Client: The target is a polyhydroxyalkanoic acid system protein from Planctomycetia.

Target sequence: MFRFRPGRHRSARVPKFNFEIPHNLTAEEAQSRVQRFAESMESKFGDKASDMHQTWNGNTLAFGFQTFGIKIAGEIESQENKLLVRGDLPLKAVVFKGKIESEMKQLLGRFMS

Starting minibinder: SEFEREFMKAFIEFLEAVERIIEKAEERGEEAEEVAKRYNGITKRLFAILEEEGSKEERKETLKQVKKEIEELKKQ

Predicted structure:
């Protein structure tokens, strides 16, 4: 008998990341820290990554970039006491989803300290 | 350098091989993330090289080992 998973949606085949980063700041202070993070990343990598972009919608930063032929896009929402980080990964990038999450937690966490 | 070019080639070949493997597995109904976990060992070692962990000689030996494993993946 083969394994079968009824009820699976076709849209669920796109790899995603979704995690939280706790902080001890207000939402407004957290948003300011995320802005500094985004500026630092653009300053360091803006000439080296293709299609790098970022856009603010209220308390949410939408970002994207391409590296190793891999397009990564996501959002960082600043809330009281936490950041919500979510986004999409191309299929070939699924093998390093955990590494991406770990690196983002480490880097963003430093800016929230 | 020649080491960096070899590393980049291996990294790209790994990603391409894993993508093909995952695509076939999804046709059989398997989850991409579950399939990807099978290759965590190779993934971790490639990132260790990228982050320059260990001595230059250790990284060369690790890449040599990982390249052999990637060649086996390409046969799938």
């Amino acid at each position: 008998m083969f394994r079968f998973r009824p009820g699976r949606h076709r849209s669920a085949r796109v790899p995603k990341f979704n995690f939280e980063i706790p902080h001890n700041l207000t939402a407004e202070e957290a948003q300011s820290r995320v802005q500094r993070f985004a500026e630092s990343m653009e300053s360091k990598f803006g000439d080296k990554a293709s299609d790098m972009h970022q856009t603010w919608n209220g308390n949410t930063l939408a970002f994207g970039f391409q590296t190793f032929g891999i397009k990564i896009a996501g959002e960082i929402e600043s809330q009281e006491n936490k950041l919500l980080v979510r986004g999409d990964l191309p299929l070939k990038a699924v093998v390093f989803k955990g590494k991406i999450e770990s690196e983002m937690k480490q880097l963003l966490g430093r800016f929230m300290s | 350098s020649e080491f960096e070019r070899e590393f980049m080639k291996a990294f790209i070949e790994f990603l391409e091989a894993v993508e093909r493997i995952i695509e076939k597995a999804e046709e059989r109904g398997e989850e991409a993330e579950e399939v990807a976990k099978r290759y965590n060992g190779i993934t971790k070692r490639l990132f260790a090289i990228l982050e320059e962990e260990g001595s230059k000689e250790e990284r060369k030996e690790t890449l040599k080992q990982v390249k052999k494993e990637i060649e086996e993946l390409k046969k799938q």

Consultant: All structures and effects on binding discussed here are computed, not measured.

Client: Tell me whether Glu19Phe affects how the binder binds the target.

Consultant: It seems to: predicted binding weakens. Binder Glu19, in helix 1, rests against target Lys92, whereas the variant cannot be placed reliably on the target. An acidic side chain may suit that lysine better than an aromatic ring.

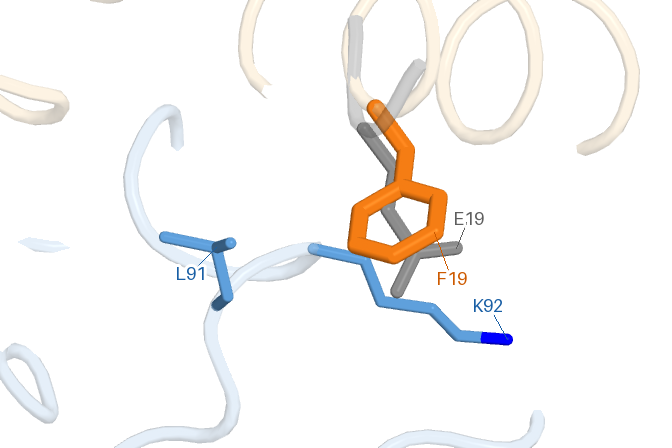
Glu19Phe beside target Leu91 and Lys92, with the old side chain gray, the new one orange and target residues blue. Only one of the repeated predictions is pictured each time, with dashes for its possible hydrogen bonds; some don't hold up in repeat predictions, and the text doesn't count them.

Client: Characterise the effect of Ile22Val on binding.

Consultant: Neutral: modelled binding is essentially unaltered. Either side chain reaches target Leu91 from helix 1, so isoleucine's extra carbon appears dispensable. The starting sequence remains the working design.

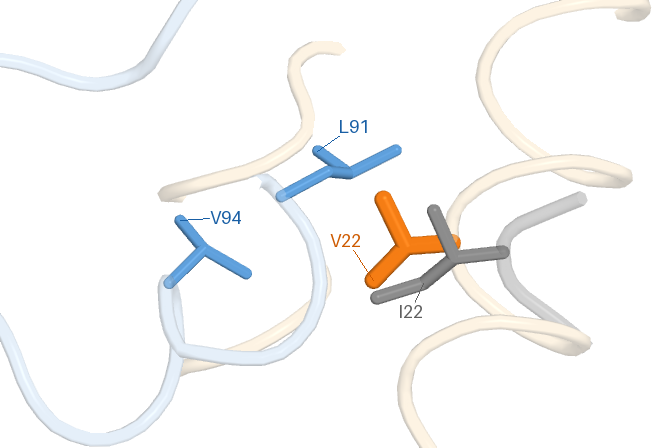
Ile22Val with target Leu91 and Val94.

Client: Would Val18Tyr be considered an affinity-maturing substitution?

Consultant: No, predicted affinity stays flat. Tyrosine keeps this helix 1 position's contact with target Val95 and adds Lys92, while binder Ala32 meets target Val94. The extra contacts bring no evident benefit, and Val18 stays.

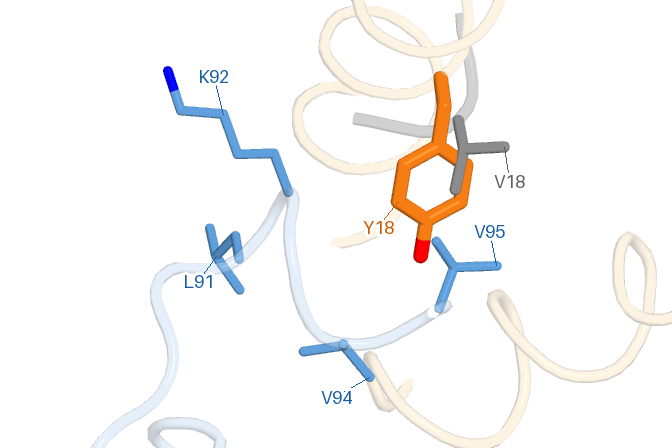
Val18Tyr with target Leu91, Lys92, Val94 and Val95.

Client: Does Glu23Trp + Gly29Tyr compromise recognition of the target?

Consultant: Yes, predicted recognition is severely compromised. Binder Glu23 in helix 1 only grazes target Leu91, and binder Gly29, in a loop, has no lasting contact. The variant has no dependable bound arrangement. Tryptophan may be too bulky, or the loop may need glycine's flexibility, but this step cannot separate the two.

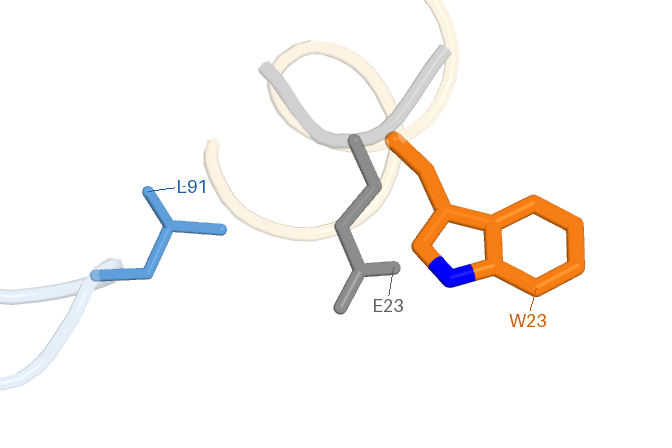
Glu23Trp near target Leu91, with the variant superimposed on the earlier design's pose.

Client: Does the Phe11Met variant bind more tightly than the working design?

Consultant: Yes, it is predicted to bind more tightly. In helix 1, Phe11 touches target Phe68, while methionine touches both Phe68 and Phe96. Its flexible, nonpolar chain probably fits the two rings better. Binder Phe7 also gains target Phe68, and binder Leu15 gains target Lys92. Met11 joins the working design.

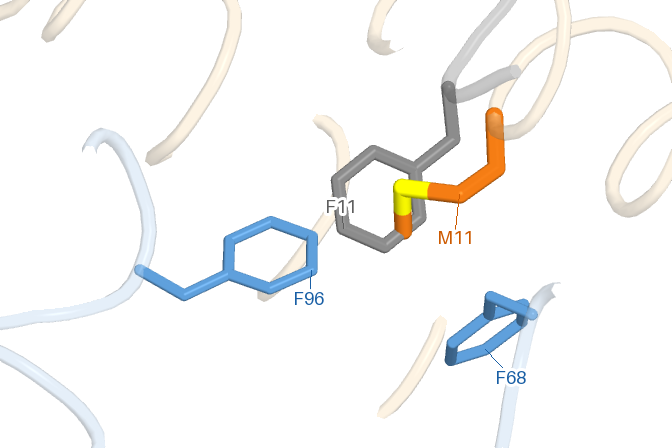
Phe11Met with target Phe68 and Phe96.

Client: Sort Glu23Leu into one of three bins: stronger binder, weaker binder, or no change.

Consultant: No change, by prediction. In the working design, Glu23 now lies against target Leu91, and leucine does likewise. Binder Phe14 gains target Val95 as binder Leu15 loses target Ile70, possibly an even trade. Glu23 stays.

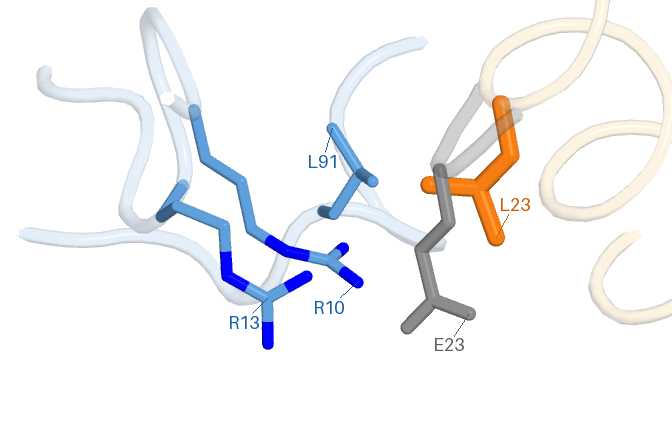
Glu23Leu with target Arg10, Arg13 and Leu91.

Client: Tell me whether Thr43Tyr affects binding.

Consultant: It seems to: computed binding weakens. This helix 2 position contacts target Phe96 either way, but binder Met11 loses its hold on that ring. The larger side chain may disturb the fit around Phe96. Binder Glu51 also moves away from the like-charged target Glu103, apparently without making up the loss.

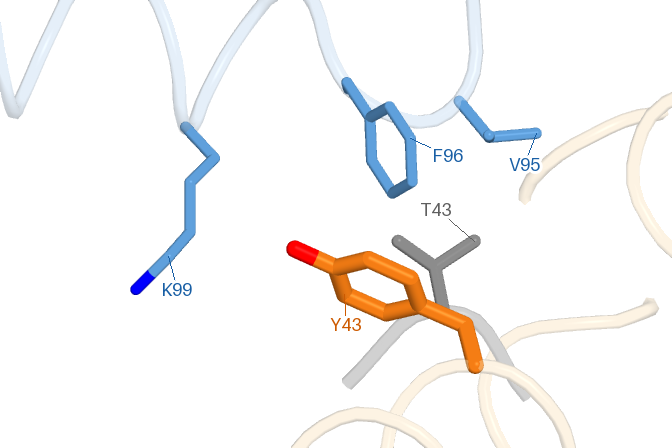
Thr43Tyr with target Val95, Phe96 and Lys99.

Client: Characterise the effect of Leu15Trp on binding.

Consultant: Unfavourable: predicted binding suffers. Leu15, in helix 1, touches target Ile70, Lys92 and Phe96. Tryptophan keeps these and adds Phe68, while binder Phe14 picks up target Val95 and Phe96. The contacts don't explain the decline, though so large a ring may fit awkwardly.

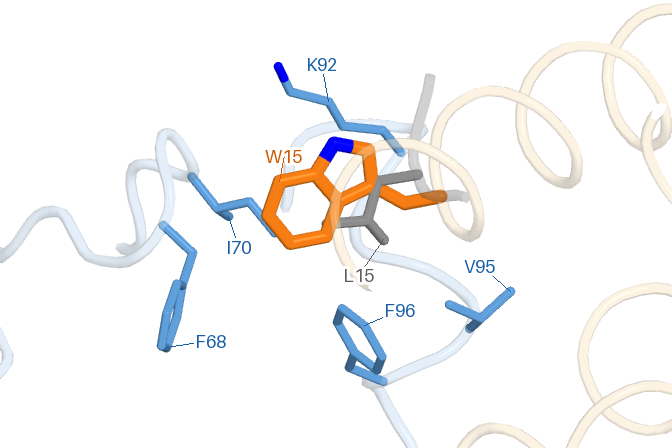
Leu15Trp with target Phe68, Ile70, Lys92, Val95 and Phe96.

Client: Would Arg28Asn + Lys68Glu count as affinity-maturing?

Consultant: No, modelled affinity stays flat. Binder positions 28, in helix 1, and 68, in helix 3, have no persistent target contact before or after, which probably explains why changing their charges matters little. Neither substitution is kept.

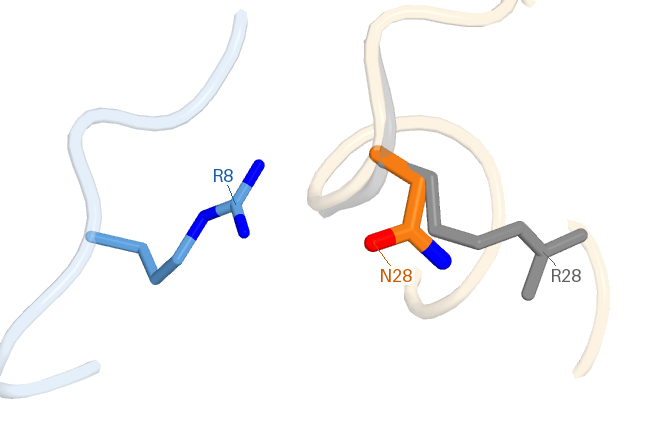
Arg28Asn with target Arg8.

Client: Does Glu51Phe compromise recognition of the target?

Consultant: No, predicted recognition improves. Glu51, in helix 2, forms a salt bridge with target Lys99 but sits close to the negatively charged Glu103. Phenylalanine gives up the bridge and lies against target Phe45 and Glu103, while binder Phe14 gains target Val95 and Phe96. Less repulsion and a new aromatic contact plausibly outweigh the lost bridge. Phe51 is carried forward.

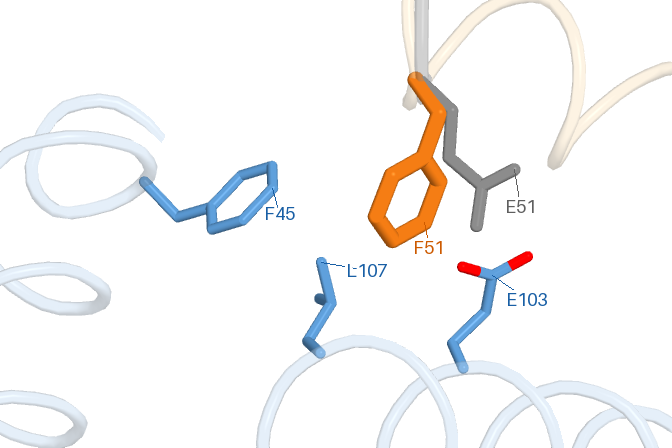
Glu51Phe with target Phe45, Glu103 and Leu107, the old binder superimposed on the new pose.

Client: Does the Leu15Pro variant bind more tightly than the working design?

Consultant: Yes, it is expected to bind more tightly. Proline keeps leucine's contacts with target Ile70, Lys92 and Phe96. Binder Thr43 gains a hydrogen bond to the backbone of target Val95 and a contact with Lys99, while binder Phe7 loses target Phe68. Proline usually strains a helix, but here its compact ring or a local bend may let the binder settle more closely. Pro15 is kept.

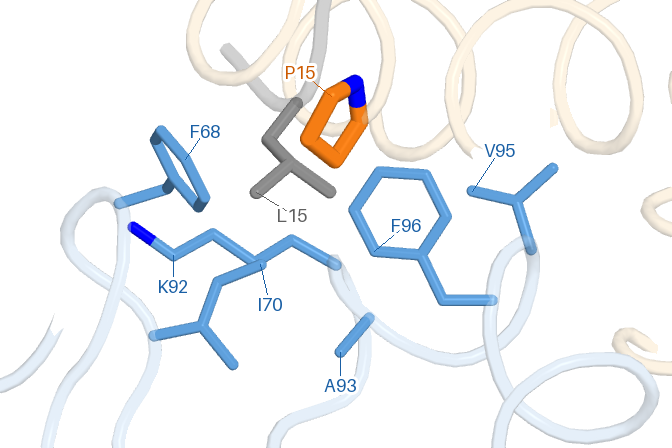
Leu15Pro with target Phe68, Ile70, Lys92 and Phe96.

Client: Sort Glu26Asp + Phe47Ala: stronger binder, weaker binder, or no change.

Consultant: Weaker binder, as modelled. In helix 1, the shorter aspartate loses Glu26's salt bridge with target Arg13. In helix 2, alanine keeps Phe47's contact with target Lys99 but loses Phe96. Binder Thr43 also loses target Lys99, although binder Phe7 regains target Phe68. Either substitution could be responsible, and neither is kept.

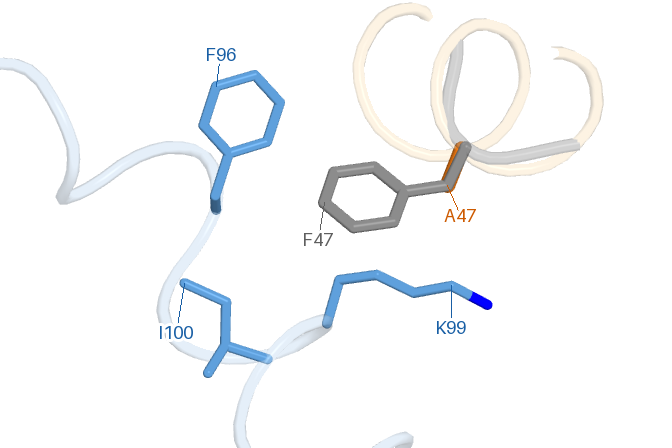
Phe47Ala with target Phe96, Lys99 and Ile100.

Client: Tell me whether Phe14Tyr + Phe47Ser affects binding.

Consultant: It seems to: predicted binding weakens. Tyr14 preserves the helix 1 contacts with target Val95 and Phe96, but Ser47 no longer reaches Phe96, and neither does binder Pro15. The binder's Glu26 salt bridge and Thr43 hydrogen bond also disappear. Losing the ring at 47 is a plausible cause shared with the previous step, though neither step isolates it.

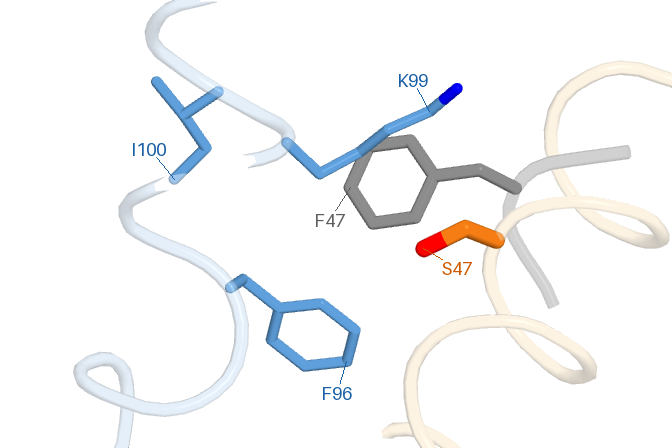
Phe47Ser with target Phe96, Lys99 and Ile100.

Client: Characterise the effect of Met8Thr + Lys44Asn on binding.

Consultant: Favourable: computed binding improves. In helix 1, Met8 by now only brushes target Phe68, whereas threonine sits firmly against it. In helix 2, Asn44 lightly touches target Lys99, where Lys44 has no stable contact. Binder Pro15 loses target Lys92. A closer fit at 8 or less positive charge near Lys99 could explain the gain, and both substitutions enter the working design.

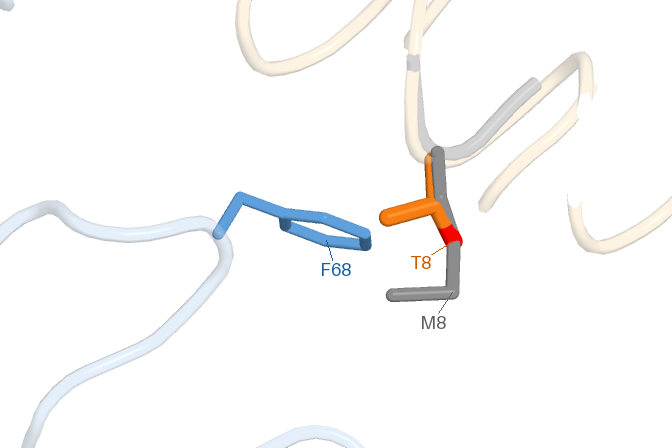
Met8Thr with target Phe68.

Client: Would Glu33Tyr + Ala36Leu be considered affinity-maturing?

Consultant: No, expected affinity stays flat. In helix 2, tyrosine loses Glu33's salt bridge with target Lys97, while leucine touches target Val94 and Val95 just as alanine does. Binder Thr43's hydrogen bond also goes. Either these polar links add little or leucine compensates for them. The working design is unchanged.

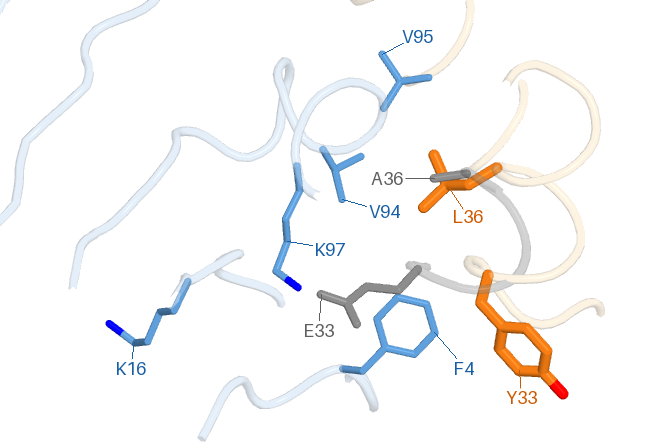
Glu33Tyr + Ala36Leu with target Val94, Val95 and Lys97.

Client: Does Thr43Phe compromise recognition of the target?

Consultant: Yes, modelled recognition is badly compromised. Phenylalanine still meets target Phe96 and Lys99 but cannot make the hydrogen bond to Val95. Binder Met11, Phe47 and Phe51 lose target Phe96, Ile100 and Glu103, respectively, although binder Pro15 gains target Ile70 and Lys92. As with tyrosine, a ring here seems to unsettle the surrounding interface.

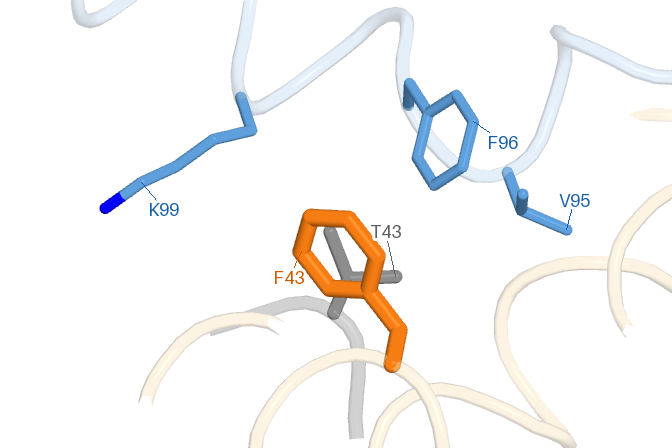
Thr43Phe with target Val95, Phe96 and Lys99.

Client: Does the Phe51Trp variant bind more tightly than the working design?

Consultant: No, predicted binding is essentially unchanged. Tryptophan keeps target Phe45 but loses Glu103. Binder Thr43 loses its hydrogen bond, and binder Phe47 loses target Ile100. Either aromatic side chain appears adequate beside Phe45, and Phe51 stays.

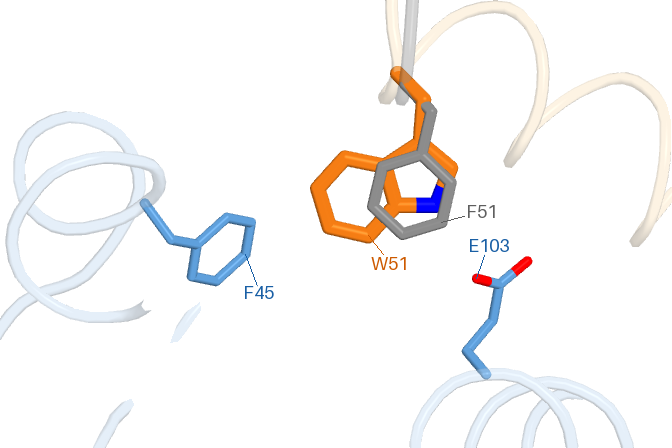
Phe51Trp with target Phe45 and Glu103.

Client: Sort Thr43Val: stronger binder, weaker binder, or no change.

Consultant: No change is predicted. Valine keeps target Phe96 and Lys99 and replaces the hydrogen bond to Val95 with a nonpolar contact. Valine and threonine are similarly shaped, so together with the aromatic variants this suggests that size matters more here than the hydroxyl. Thr43 stays.

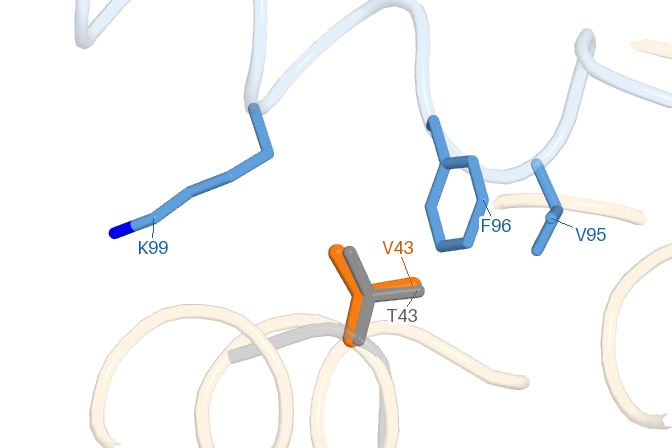
Thr43Val with target Val95, Phe96 and Lys99.

Client: Which design comes out best overall?

Consultant: The one carrying Met8Thr + Phe11Met + Leu15Pro + Lys44Asn + Glu51Phe. Its predicted binding is far better than the starting design's, and its interface is modelled with confidence.

Final sequence: SEFEREFTKAMIEFPEAVERIIEKAEERGEEAEEVAKRYNGITNRLFAILFEEGSKEERKETLKQVKKEIEELKKQ

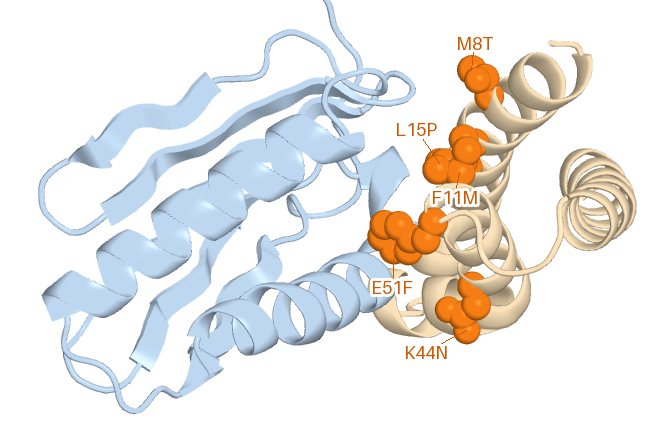
The final complex, with the target pale blue, the binder pale orange and side chains that differ from the start as orange spheres.

Client: What does this target want from a binder?

Consultant: The predictions favour close, mostly nonpolar coverage of target Phe68, Val95 and Phe96, extending to Phe45. Binder helix 1 supplies Thr8, Met11 and Ile12 against target Phe68, while Met11, Phe14, Pro15 and Val18 cover the patch formed by target Val95 and Phe96. Flexible methionine is preferred to phenylalanine at 11, and compact proline to leucine or tryptophan at 15. Thr8 is supported only in combination with Asn44.

On binder helix 2, they favour a small branched residue at 43, either threonine or valine, and an aromatic rather than an acid at 51, facing target Phe45 and Glu103. Binder Phe47, against target Phe96, Lys99 and Ile100, is probably worth preserving, though that evidence comes from paired substitutions.

They argue against aromatic rings at binder position 43, tryptophan at 15, Glu23Trp + Gly29Tyr, and replacing Glu19 with phenylalanine beside target Lys92. Across these steps, a side chain's fit appears to count for more in predicted binding than added bulk.